Substitutions in a minibinder directed at ArsR

The target is the regulatory protein ArsR from Fluviicola.

Target sequence: MGRSKQTQYTKEEKNGARIGRAIAASARVVILHEIHKYHIITNKHISERTSLSGAAVSQHIQILRESGFIESKYLGDDEGYRGYAFTKQGEIDFYNLQAIL

Starting binder sequence: QILNAASKKEQLRSAYRFWNAVLKGFLEFLDDDFDDDDLDDFDDDDDDDDFEGDDEDLKKMKKLFKKLRKKNKKYKKELAQ

Predicted structure:
């Protein structure tokens, strides 16, 4: 309590930590590659590709959304038909990470 | 041109902060199975079997960790020059 200022991270450090946490699961790395390949993918696509349950896929999707990598997009005319695509920042982040993923 | 030397060093510092933070964030989400330096002793000479079962996810994460460490060592070395 005696410190006047907590350790503050720079913008680069905050971005790096966010990205590092996002890629710390094999399933999430696969999801990012699938979005790079197909541009917009669905929860069903992810579940089939990863052999994960819908609940596990939803958890991974939420982590990637909170990290700013991906966002929801609606596909077609059906209500609730939802896919996931990179955000603008997520495209940049994935491009920067490509050599190590 | 005049900006080149000072701007390059600032760009290297910024890149190092970023990649060091990527590694730290990555390690925060891995469990305690990874020791800091134990994985440096793994060579490519280990039998790196493709898809031997449930351990594949761990192998992928170990490879990603090694690549992140190499990236950070590269930037740290360039900044020391």

Every structure and binding outcome described here is computed rather than measured.

1. G25A+F29N is predicted to be favorable for binding to ArsR. In binder helix 1, G25 only grazes target A17, G20 and R21, whereas alanine rests firmly against A17 and G20. Its methyl group plausibly fills the shallow space over these small residues. Binder position 29 contacts target R21 as either phenylalanine or asparagine. Neither substitution can be credited alone, and both are carried forward in the template, the best design so far.

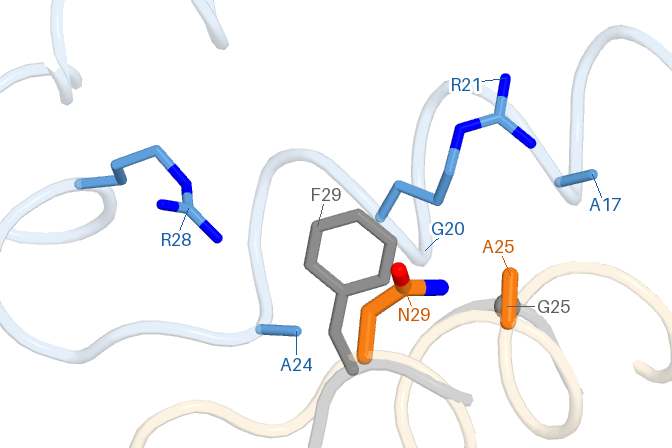
G25A+F29N, with old side chains in gray, new ones in orange, and target A17, G20, R21, A24 and R28 in blue. Here and below, any dashes link polar atoms that lie close in one sampled model; the description keeps to bonds found in a majority of the models.

2. The L30I variant's engagement with the target is expected to remain steady. In the binder loop, L30 brushes target A24, and isoleucine settles more closely against it. This small gain in nonpolar contact appears to count for little, and the template keeps L30.

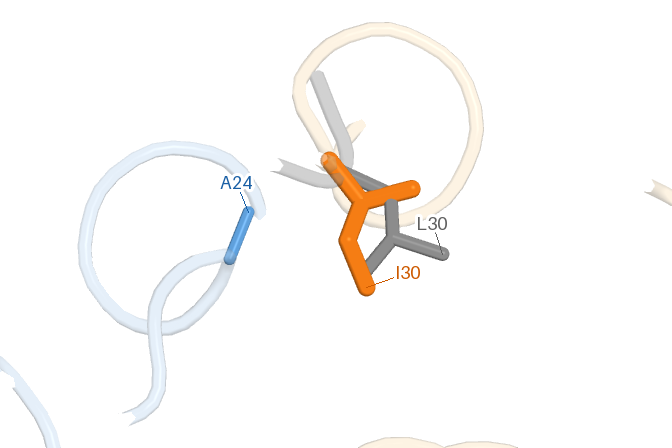
L30I beside target A24.

3. The V22D variant is compared with the template, and its predicted binding is far worse. V22, in binder helix 1, lies against target G16, but the variant cannot be placed reliably on the target. A likely reason is that aspartate must give up water to enter a close, largely nonpolar contact that offers its charge no partner. V22 stays.

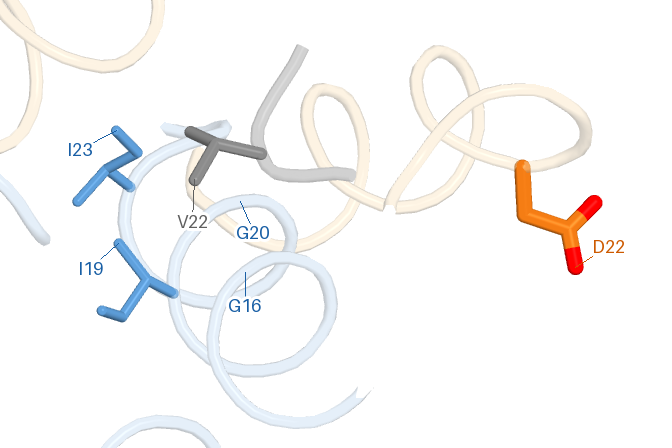
V22D overlaid on the template pose, with target G16, I19, G20 and I23.

4. A25Y is predicted to be strongly unfavorable. Binder A25 fits against target A17 and G20, and with tyrosine in its place no dependable binding arrangement emerges. The helices probably approach too closely here to admit an aromatic ring. The template keeps alanine.

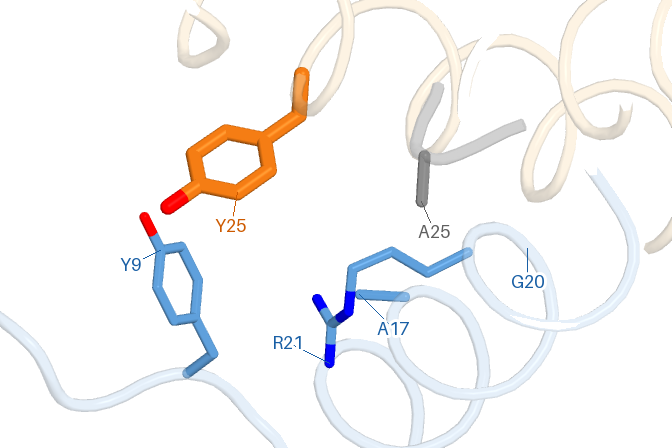
A25Y overlaid on the template pose, with target Y9, A17, G20 and R21.

5. The A25P variant's engagement is expected to fade sharply. The fit of alanine against target A17 and G20 again gives way to an uncertain placement. Proline is much smaller than tyrosine, but it lacks the backbone amide hydrogen that a helix uses for hydrogen bonding, so it may distort binder helix 1 where it meets the target. It is not adopted.

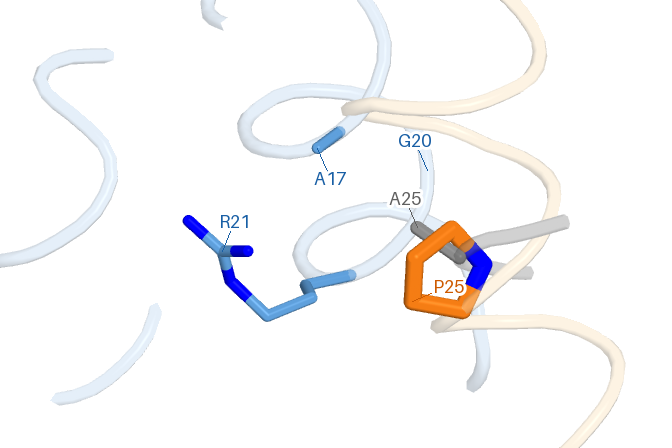
A25P overlaid on the template pose, with target A17, G20 and R21.

6. Set against the template, the D31E variant has better predicted binding. This binder loop residue keeps its backbone-to-backbone hydrogen bond with target A24 and its contact with target A25, and it adds a salt bridge to target R28. Glutamate's extra methylene presumably brings the charge within reach. Elsewhere, binder D32 gains contact with target S26, binder D57 shifts from target S26 to V30, and binder M61 reaches target V29. This variant becomes the template.

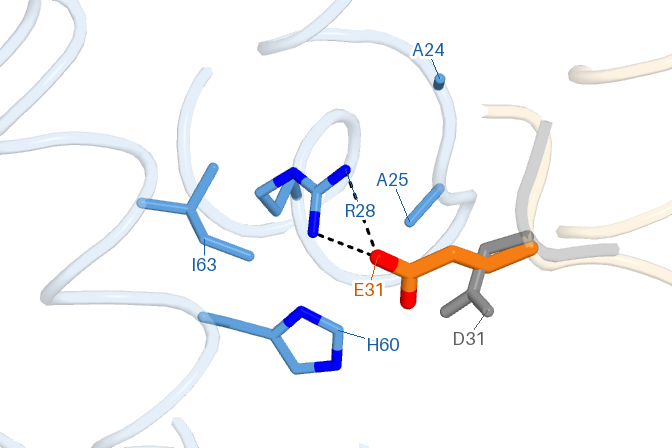
D31E with target A24, A25, R28, H60 and I63.

7. V22I+K59R is predicted to have no appreciable effect. Binder I22 retains the contact with target G16 and extends to target I19, while binder F26 loses its contact with target G20, so gain and loss may cancel. Position 59, in binder helix 2, makes no lasting contact with the target as lysine or arginine. Neither substitution is kept.

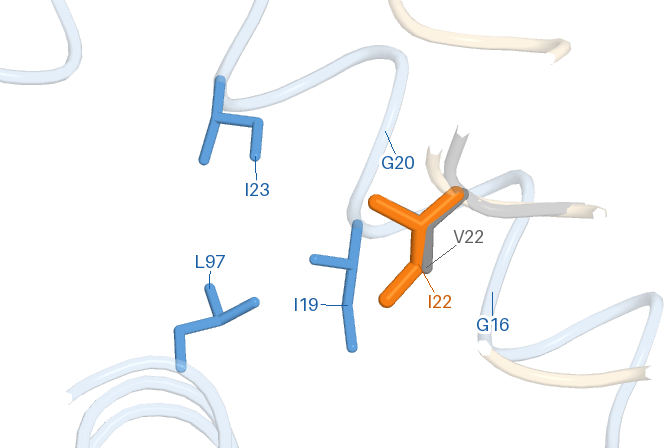
V22I with target G16, I19, G20, I23 and L97.

8. With V22I alone, modelled engagement remains steady. The same exchange occurs without K59R: binder I22 gains target I19, and binder F26 loses target G20. The site seems to accept a slightly larger hydrophobic side chain at the expense of its neighbor one helical turn away. The template keeps valine.

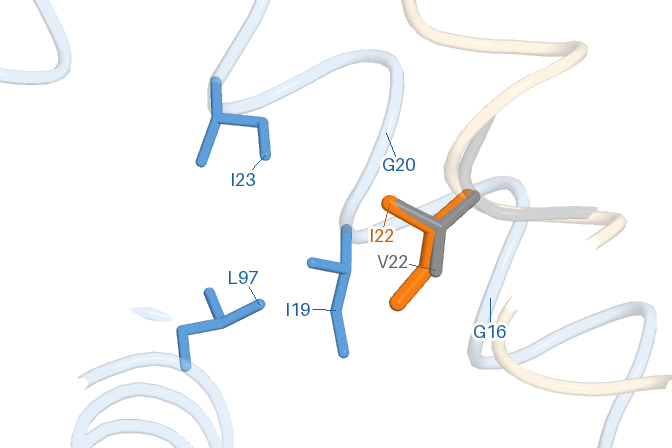
V22I among target G16, I19, G20, I23 and L97.

9. The A25W+E31H variant is compared with the template, and its computed binding is far worse. No reliable complex is obtained. Tryptophan probably cannot fit where binder A25 meets target A17 and G20, and histidine lacks the negative charge with which binder E31 pairs with target R28. The A25Y result suggests that bulk alone could suffice, but the two effects are not separated. Both substitutions are discarded.

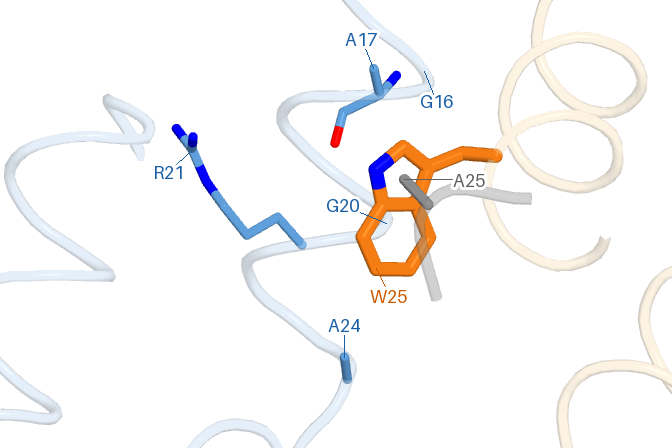
A25W with target G16, A17, G20, R21 and A24.

10. F26K is predicted to be strongly unfavorable. In binder helix 1, the F26 ring covers target G20, I23 and A24, whereas the lysine variant finds no well-defined position on the target. A flexible, charged side chain is presumably a poor replacement for a broad ring on this nonpolar patch. F26 stays.

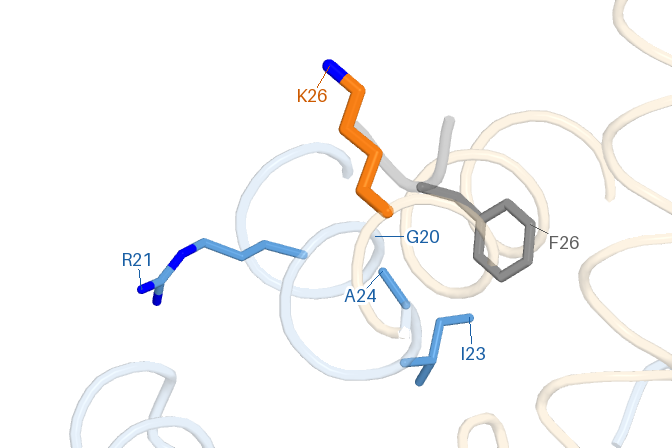
F26K overlaid on the template pose, with target G20, R21, I23 and A24.

11. The S14K variant's engagement is expected to hold steady. S14, in binder helix 1, touches target E12 and forms a hydrogen bond with it. Lysine keeps the contact but loses the bond, and it forms no salt bridge despite the opposite charges. The hydrogen bond thus appears dispensable, although the template retains serine.

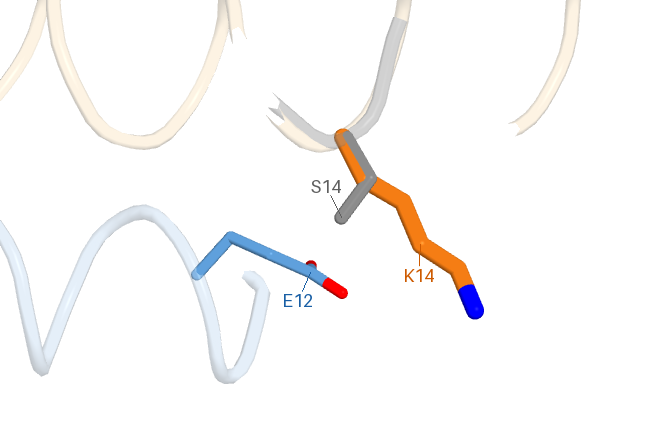
S14K beside target E12.

12. Set against the template, the N29H variant has about equivalent predicted binding. Asparagine and histidine both lie against target R21 from the end of binder helix 1. The original phenylalanine also makes this contact, which suggests that it demands no particular side-chain shape. N29 stays.

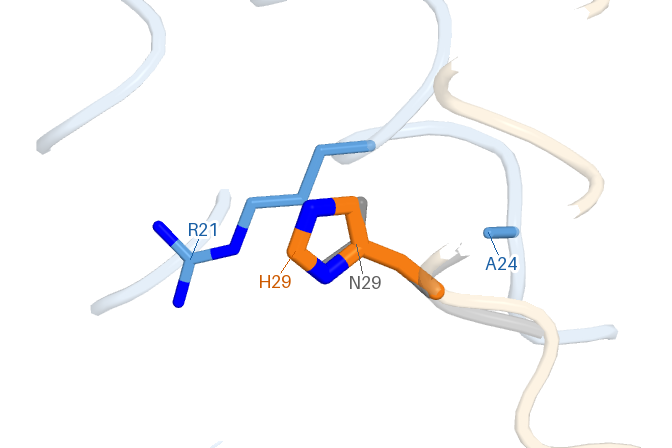
N29H with target R21 and A24.

13. S14K+V22I is predicted to have little effect. Each substitution behaves as it does alone. Binder K14 touches target E12 without a hydrogen bond, and binder I22 adds target I19 while binder F26 releases target G20. Combining the two tolerated changes reveals no joint benefit, and the template is unchanged.

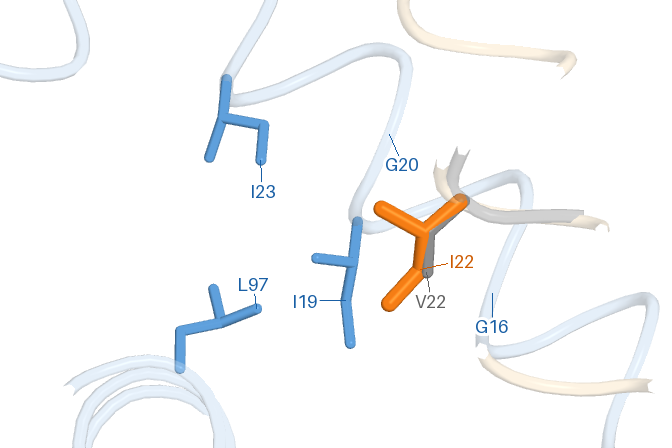
V22I near target G16, I19, G20, I23 and L97.

14. The K67V variant's modelled engagement remains steady. In binder helix 2, both lysine and valine lean on target I100. Lysine probably makes this contact through its hydrocarbon stem, which would explain why a small nonpolar residue can stand in for it. The template keeps K67.

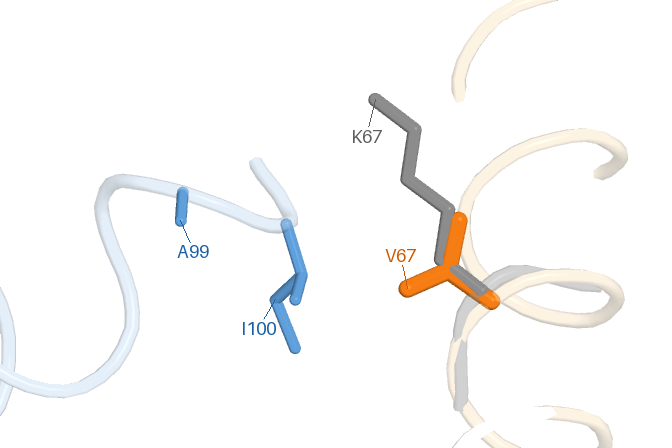
K67V with target A99 and I100.

15. The A21G+D57N variant is compared with the template, and its predicted binding is worse. In binder helix 1, A21 sits against target E13 and G16, whereas glycine only skims these residues and target A17. In binder helix 2, N57 gives up aspartate's salt bridge to target R49 and its contact with target V30, moving to target S26. Binder M61 also loses target V29, while binder L30 gains target A24. Either the missing methyl group or the missing charge could be responsible, and neither substitution is kept.

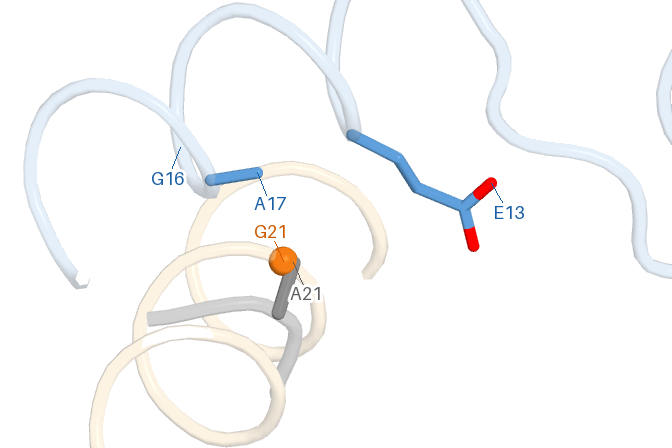
A21G with target E13, G16 and A17.

16. S14K+R17N is predicted to have no appreciable effect. In binder helix 1, R17 spans target T10 and E13, while the shorter asparagine reaches only E13. Binder K14 again touches target E12 without the hydrogen bond. This end of the interface seems tolerant of changes among polar side chains. The template is unchanged.

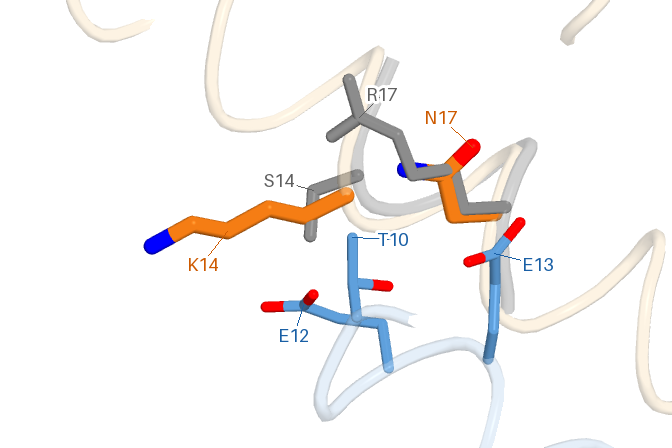
S14K+R17N with target T10, E12 and E13.

17. The S14K+D57N variant's engagement is expected to remain steady. Binder K14 behaves as before, binder N57 again trades target V30 and the R49 salt bridge for target S26, and binder M61 loses target V29. Because S14K alone is neutral, that salt bridge appears to contribute little. By inference, A21G is the likelier cause of the decline in variant 15, perhaps through looser packing or a less stable helix, although it is not tested alone. The template keeps S14 and D57.

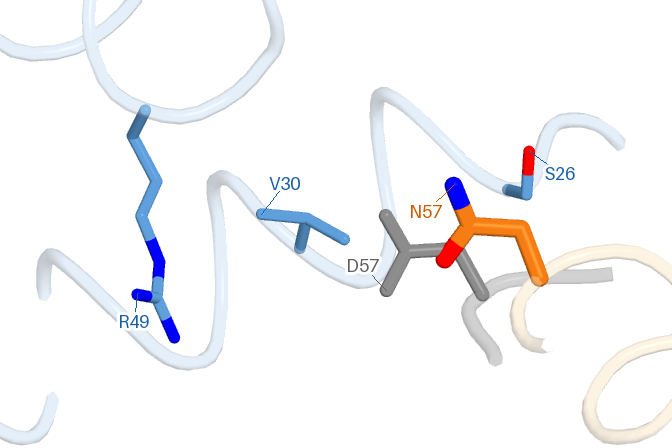
D57N with target S26, V30 and R49.

18. Set against the template, the L30Y+E31D variant has worse predicted binding. In the binder loop, Y30 lies against target A24 and A25, where leucine only brushes A24. Binder D31, however, holds no stable contact, losing the salt bridge to target R28, the backbone hydrogen bond to target A24 and the contact with target A25. Binder D32 no longer rests against target S26, and binder D57 moves from target V30 to S26. Aspartate makes the backbone bond in the starting design, so tyrosine may be displacing the loop, adding to the cost of the shorter acid. Neither substitution is adopted.

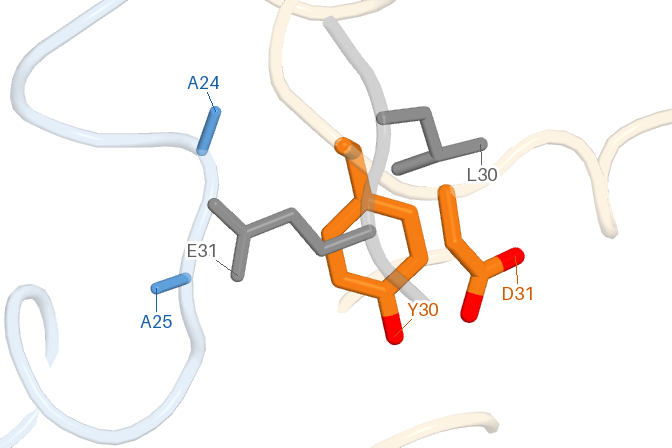
L30Y+E31D with target A24 and A25, the template binder overlaid on the variant's pose.

The best design overall is variant 6, which carries G25A+F29N+D31E. Its predicted binding is far better than that of the starting design, and its interface is modelled with confidence.

Final binder sequence: QILNAASKKEQLRSAYRFWNAVLKAFLENLEDDFDDDDLDDFDDDDDDDDFEGDDEDLKKMKKLFKKLRKKNKKYKKELAQ

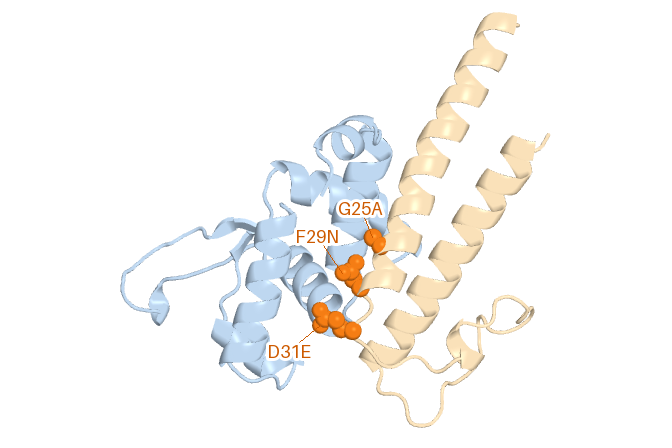
The final complex, with the target in pale blue, the binder in pale orange and the side chains that differ from the start as orange spheres.

The predictions favor a binder helix that lies close against the small target residues G16, A17, G20 and A24. Alanine suits binder position 25 and probably 21, valine or isoleucine suits 22, and phenylalanine suits 26. In the binder loop, they favor glutamate at 31, which reaches target R28 while its backbone bonds to target A24, alongside binder D32, which forms hydrogen bonds with target S26. Binder F18, W19, M61, L64 and L68 add nonpolar contacts over a surface that includes target I19, I23, V29, L97, I100 and L101, although neither they nor D32 are varied.

Binder positions 14, 17, 29, 57, 59 and 67 tolerate the replacements tried on the final template without predicted gain, and position 30 accepts isoleucine. The predictions most strongly disfavor aspartate at binder position 22, lysine at 26, and an aromatic ring or proline at 25, which argues for keeping this face uncharged, compact and helical. More tentatively, since the evidence comes from paired substitutions, they disfavor glycine at 21 and a bulky residue at 30 combined with a shorter acid at 31.